Interviewer: The target is bacterial 3-hydroxyacyl-[acyl-carrier-protein] dehydratase.

Target sequence: MKPMPILQAAEIQAMIPNRYPICYIDSVTALEPDQFIRAVKNVTINEDFFQGYVPQMMPNTLLIETLAQAASILILKSPQFAHKTAYLGSVTKAEFLKPVVPGDVLVLEITLTKVRQNMGVVHTQALVDGEMICQAELHFVVGATD

Starting minibinder: SRERIERAIDEFIEDLYSPDFSVDSPIGFLVILLVFILQSPGLSPDDKRELIRMIHEIDARFYSGGSSDEEAKEEMRELLQAIKRYLRQ

Structure prediction before any mutation:
């Protein structure tokens, strides 16, 4: 029996503005407020970014964006940031260990490492079949949604 | 509006020329540019796809070998100029 996700795609879309043609978080399977989130992205052959990209693998820029989307969910679940928007300000310490290919299931694990009034820092990693294939530190600025 | 987007691209170019600017990771710079383009409401989906394709072409070159900071900045400058030319059409 598969574990039930904590958040499904419709709930995630209500929290963050990301839409086609960018990568979407498919589900959230663990959420510890102000601490940790685990999310899932299924990588399929039909993704627009596989068309014309050689070798056929997920671009590293989009992998980081996928991690950033998961991180935004964790940051925005904090009571101090309710009804605000998280903007990616910088990426540091990025490492790409293995390519991501069609058929991979990305498990995204995000840990909140620092929070201030208008910013958050997270450690991120992506795993395929339990093996870490990417990690990075993401720095977010949090502001009014307008 | 394309004009507001064009002014933002000028700010990216100013960042590359800033004496305080350091490119810790070419991928990090490209991700910030990618996110900016994805979140720009004045770009059509077709415009976003073309600009993202330009970014991914640079991304692929960084997979195949190391670039010096100077080479990476020059490639990013050329990318940003190409984006400006695209927006002016």
């Amino acid at each position: 029996m598969k574990p039930m996700p904590i958040l499904q795609a419709a709930e995630i879309q209500a929290m963050i503005p990301n839409r086609y043609p960018i990568c979407y978080i498919d589900s959230v399977t663990a959420l510890e407020p102000d601490q940790f989130i685990r999310a899932v992205k299924n990588v399929t052959i039909n993704e627009d970014f596989f068309q014309g990209y050689v070798p056929q693998m997920m671009p590293n820029t989009l992998l980081i964006e996928t991690l950033a989307q998961a991180a935004s969910i964790l940051i925005l679940k904090s009571p101090q940031f309710a009804h605000k928007t998280a903007y990616l300000g910088s990426v540091t310490k990025a490492e790409f260990l293995k390519p991501v290919v069609p058929g991979d299931v990305l498990v995204l694990e995000i840990t909140l490492t620092k929070v201030r009034q208008n910013m958050g820092v997270v450690h991120t990693q992506a795993l395929v079949d339990g093996e870490m294939i990417c990690q990075a530190e993401l720095h977010f600025v949090v502001g009014a949604t307008d | 509006s394309r004009e507001r987007i064009e002014r933002a691209i000028d700010e990216f170019i100013e960042d590359l020329y800033s004496p305080d600017f350091s490119v810790d990771s070419p991928i990090g710079f490209l991700v910030i540019l990618l996110v900016f383009i994805l979140q720009s409401p004045g770009l059509s989906p077709d415009d976003k796809r073309e600009l993202i394709r330009m970014i991914h072409e640079i991304d692929a070159r960084f997979y195949s070998g190391g670039s010096s900071d100077e080479e990476a900045k020059e490639e990013m400058r050329e990318l940003l100029q190409a984006i400006k030319r695209y927006l002016r059409q």

Designer: All structures and binding effects here are computed by a model, not measured.

Interviewer: What does Leu30Met, in the binder's second helix, do?

Designer: Computed binding goes down. Leucine rests against the target's Thr61, while methionine hardly reaches it. The longer, more flexible chain probably fits this spot less snugly, so leucine stays.

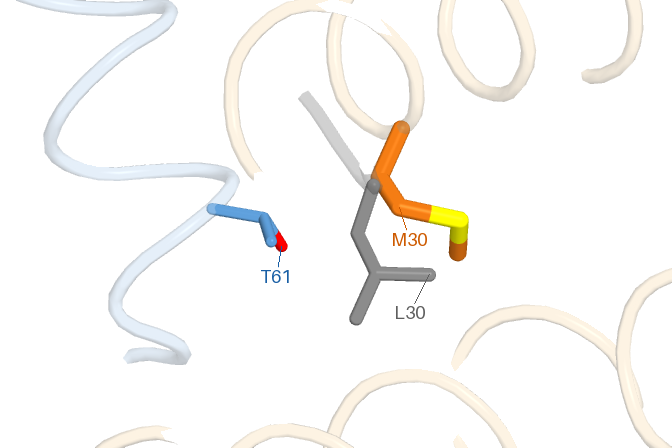
Leu30Met beside target Thr61, with the old side chain gray, the new one orange and target residues blue. Throughout, dashed lines are the polar contacts of just the one model drawn; the text goes by what most predictions agree on, which may be fewer bonds.

Interviewer: And Ile13Glu, in the first helix?

Designer: That brings a predicted gain, and this candidate becomes the working design. Neither side chain has a lasting contact with the target. The binder's Val31 picks up a contact with target Glu65, but the contacts offer no direct explanation.

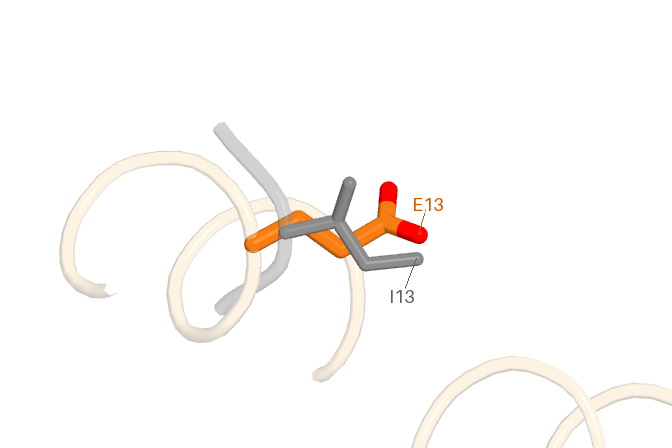
Ile13Glu, with no target residue near enough to draw.

Interviewer: With Glu13 in place, what about Ile27Leu in the second helix?

Designer: It comes out far behind in the prediction. Isoleucine nestles among the target's Asn60, Thr61, Val91 and Phe96, and leucine loses Val91. The binder's Val31 also parts from target Glu65 and Leu88, and binder Asp59 loses a hydrogen bond to target Asn60. Moving the side chain's branch point seems to unsettle the surrounding interface.

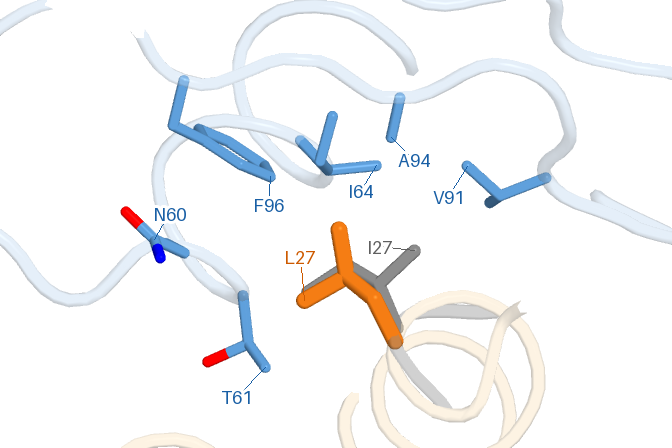
Ile27Leu among target Asn60, Thr61, Ile64, Val91 and Phe96.

Interviewer: How does Val31Thr fare, one turn along?

Designer: Computed binding is about level, and valine stays. Valine touches the target's Thr61, Ile64, Glu65 and Leu88. Threonine keeps only Ile64 and Glu65, and binder Leu30 slips off target Thr61. Threonine's similar branched shape may be why it is tolerated.

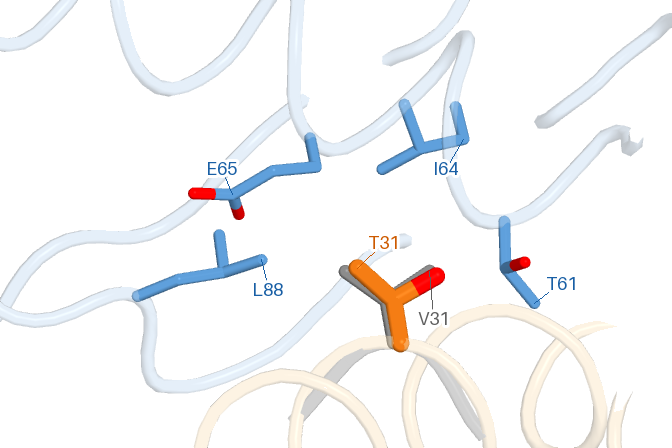
Val31Thr with target Thr61, Ile64, Glu65 and Leu88.

Interviewer: What happens with Asp59Asn, in the third helix?

Designer: It gives a predicted loss. Aspartate hydrogen-bonds to the target's backbone at Asn60 and Thr61, and to the Asn60 side chain. Asparagine merely leans on Thr61. A charged carboxylate, accepting hydrogen bonds through both oxygens, probably suits this site better than an amide.

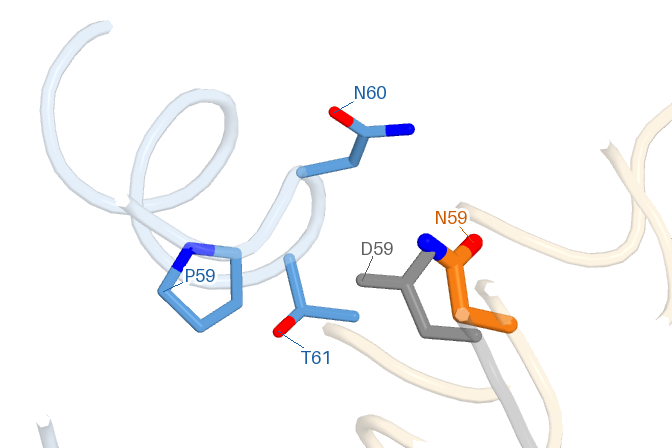
Asp59Asn near target Pro59, Asn60 and Thr61.

Interviewer: Back on the second helix, what about Val31Ala?

Designer: Computed binding drops sharply. Of valine's target partners, alanine retains only Ile64, and contacts rearrange elsewhere, with binder Ile27 losing target Val91. Taken with the threonine result, this suggests that filling the space matters more here than being strictly nonpolar.

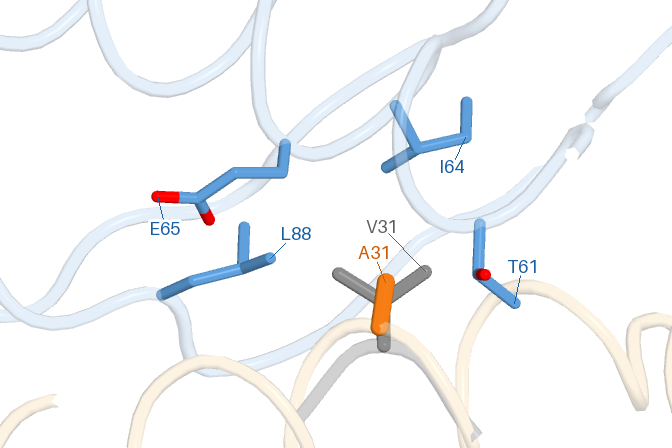
Val31Ala with target Thr61, Ile64, Glu65 and Leu88.

Interviewer: And Val35Ala, a turn further on?

Designer: This candidate is less likely to bind, by the model. Valine lies against the target's Glu65, which alanine only grazes. Other contacts come and go, but the lone methyl group is plausibly too small.

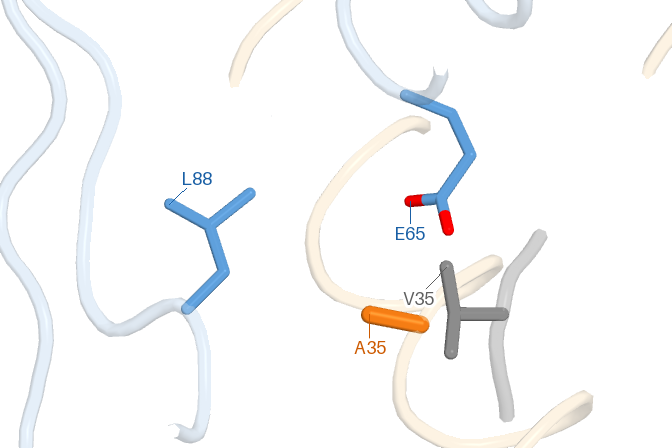
Val35Ala near target Glu65 and Leu88.

Interviewer: What does Val35His do there?

Designer: It also falls behind in the prediction. Histidine hydrogen-bonds to the target's Glu65 and touches its Leu88, but the binder shifts, and its Asp59 loses a hydrogen bond to target Asn60. Making room for the ring may cost more than the new bond returns.

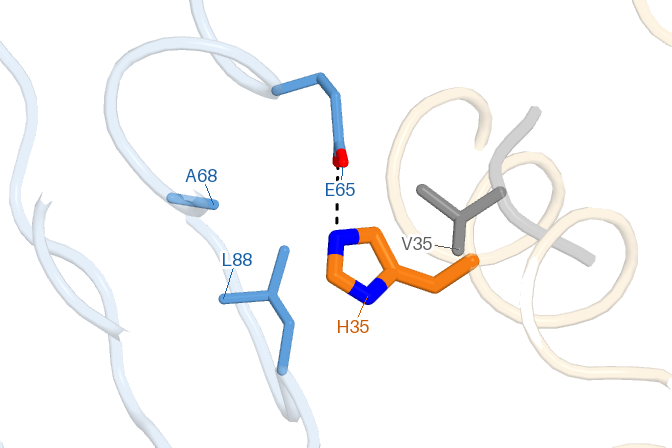
Val35His near target Glu65, Ala68 and Leu88.

Interviewer: How about Arg53Tyr, in the binder's third helix?

Designer: The prediction hardly moves, so arginine stays. It has no persistent target contact, whereas the new tyrosine settles against the target's own Tyr53. That extra contact apparently adds little.

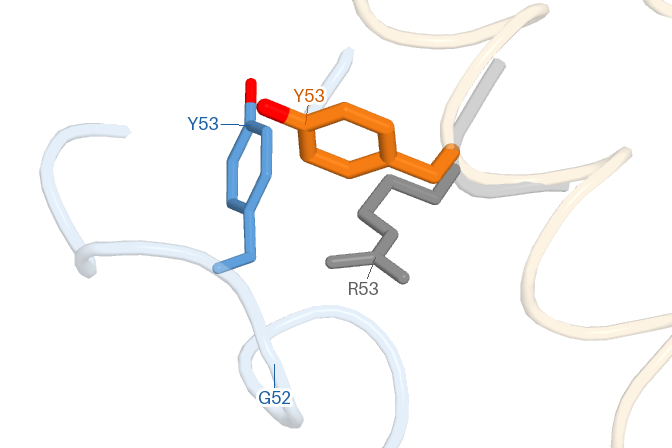
Binder mutation Arg53Tyr beside target Gly52 and Tyr53.

Interviewer: What comes of Leu30Asn, in the second helix?

Designer: A predicted loss. The small, polar asparagine scarcely meets target Thr61, where leucine sat, and binder Asp59 loses its bonds to target Asn60. New contacts elsewhere, including a hydrogen bond from binder Ser25 to the target's Val91 backbone, don't appear to compensate.

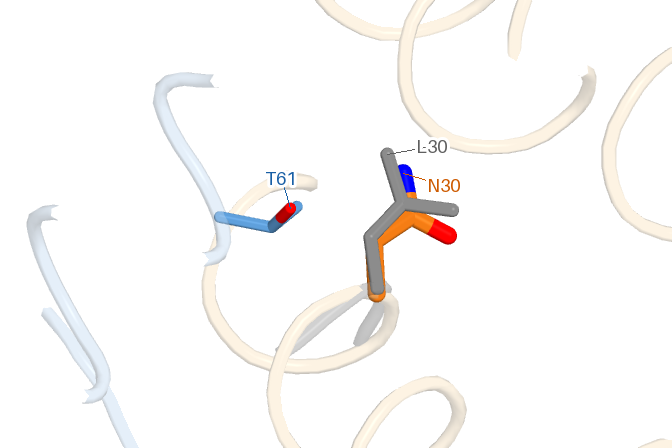
Leu30Asn beside target Thr61.

Interviewer: And Asp69Val, in the fourth helix?

Designer: Computed binding goes up, so Val69 joins Glu13 in the working design. Neither aspartate nor valine holds a contact with the target. Binder Ile27 now also reaches target Ile64, but how the mutation might cause that is unclear.

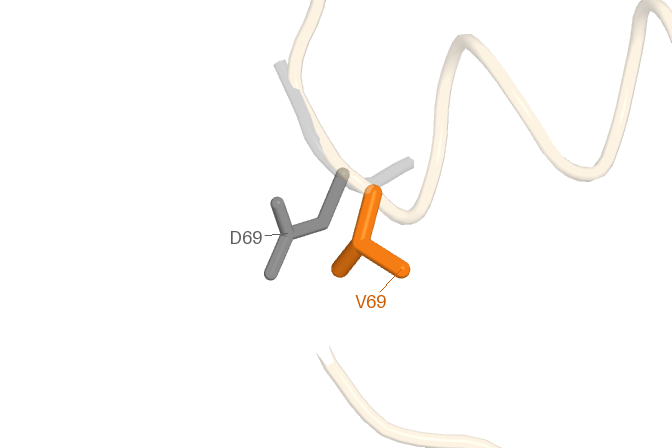
Asp69Val, with no target residue within drawing range.

Interviewer: What does Ile27Leu do in this new background?

Designer: It gives a large predicted loss again. This time leucine keeps target Val91 and loses Asn60, while binder Leu30 and Asp59 both lose contacts with target Thr61. No single missing contact explains both results, so I infer that isoleucine's shape helps seat its neighbours.

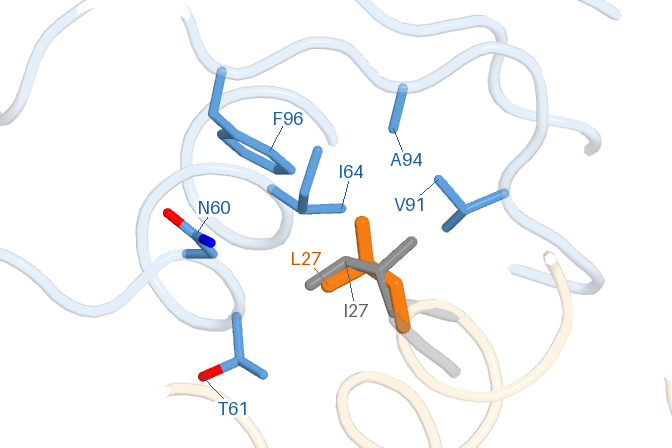
Ile27Leu surrounded by target Asn60, Thr61, Ile64, Val91 and Phe96.

Interviewer: How does Leu30His fare, on the same helix?

Designer: By the model, it is much less likely to bind. Histidine only brushes target Thr61, and binder Asp59 loses its hydrogen bonds to the target backbone. Like methionine and asparagine, the ring seems unable to reproduce leucine's fit.

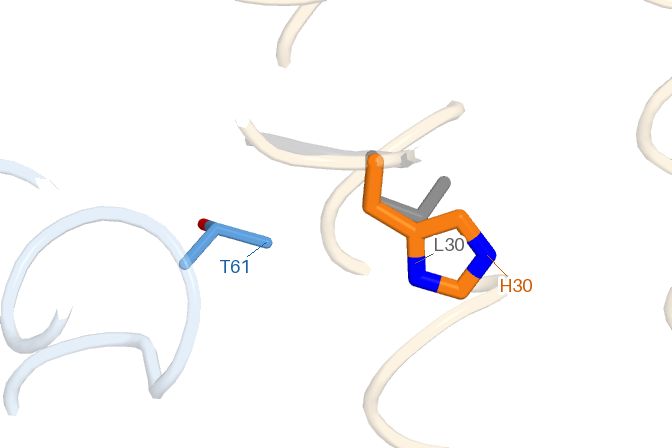
Leu30His beside target Thr61.

Interviewer: What about nearby Ile32Lys?

Designer: Computed binding holds steady, and isoleucine is kept. Both residues lie against the target's Leu88 and Gly89, and lysine adds a hydrogen bond to the Gly89 backbone. Its hydrocarbon stem probably stands in for isoleucine.

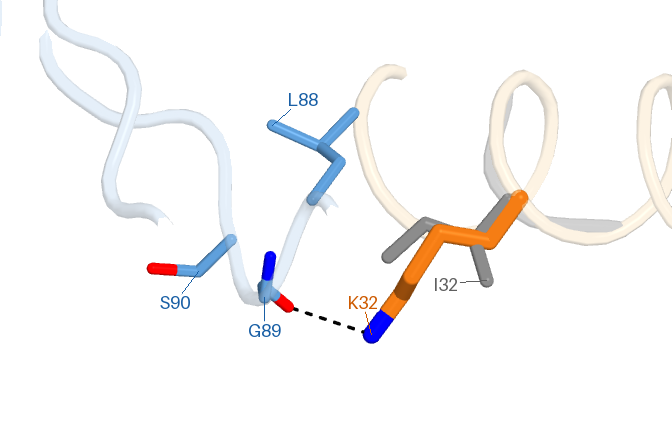
Ile32Lys along target Leu88, Gly89 and Ser90.

Interviewer: And Pro45Tyr, in the third helix?

Designer: There is no real predicted change, so proline remains. It has no stable target contact, and even the much larger tyrosine only skims the target's Asp48.

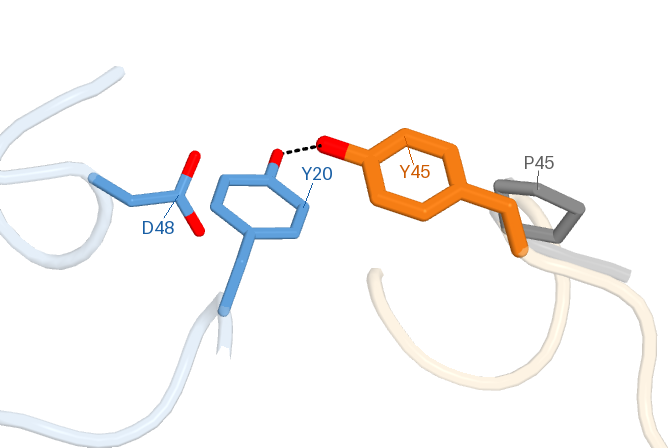
Pro45Tyr near target Tyr20 and Asp48.

Interviewer: What does Arg53Asn do, further along that helix?

Designer: It comes out about even in the prediction and isn't kept. Arginine and asparagine each just graze the target's Tyr53, so little changes at the interface.

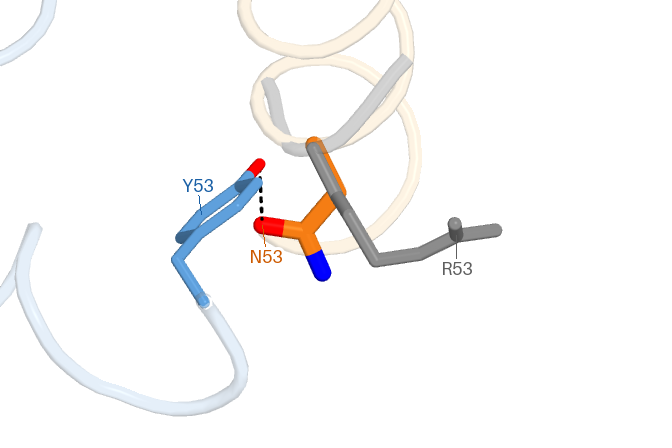
Binder mutation Arg53Asn near target Tyr53.

Interviewer: And Arg53Lys?

Designer: Computed binding is essentially unchanged, and arginine stays. Lysine keeps the positive charge but gives up the faint contact with target Tyr53, which seems dispensable.

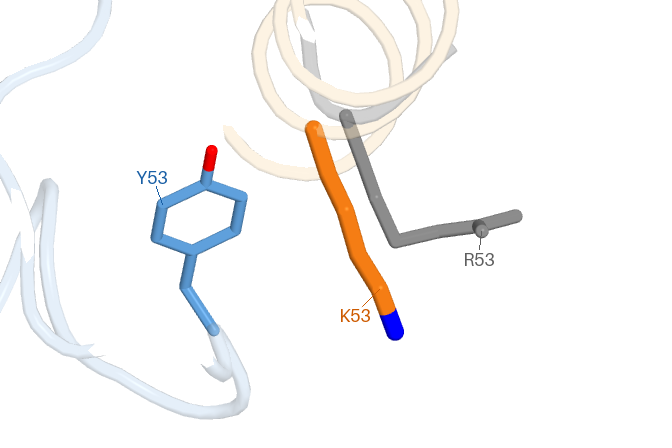
Binder mutation Arg53Lys near target Tyr53.

Interviewer: Which design is best overall?

Designer: The one carrying Ile13Glu and Asp69Val. It comes out far ahead of the start in the prediction, and its interface is modelled with confidence.

Final sequence: SRERIERAIDEFEEDLYSPDFSVDSPIGFLVILLVFILQSPGLSPDDKRELIRMIHEIDARFYSGGSSVEEAKEEMRELLQAIKRYLRQ

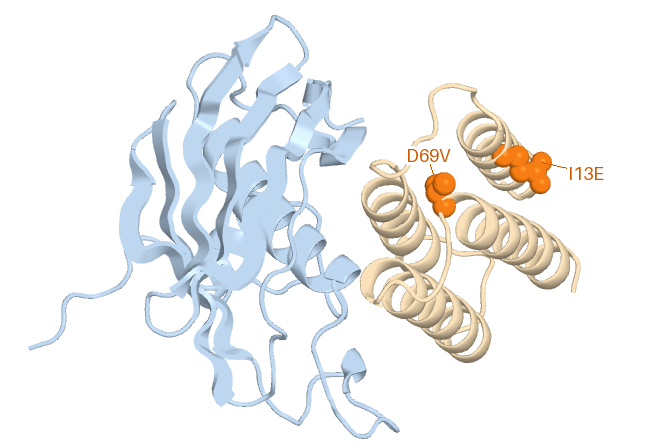
The final complex, with the target pale blue, the binder pale orange and the side chains from Ile13Glu and Asp69Val as orange spheres.

Interviewer: So what does this target want from a binder?

Designer: The predictions favor a closely fitted nonpolar face on the second helix. That means isoleucine at 27 against the target's Ile64, Val91 and Phe96, leucine at 30 against its Thr61, a valine-shaped residue at 31 against its Ile64 and Glu65, and valine at 35 beside its Glu65. On the third helix, they favor aspartate at 59, bonding to the target's backbone at Asn60 and Thr61. The binder's Leu34, Leu38, His56 and Tyr63 also make contact, but their preferences are untested.

The predictions argue against leucine at 27, shrinking 31 or 35 to alanine, histidine at 35, asparagine at 59, and every replacement tried at 30. Binder positions 32, 45 and 53 tolerate the mutations tried, though added contacts there bring no computed benefit. Both predicted gains come from positions without steady target contact, so it is worth preserving the central fit and exploring beyond it.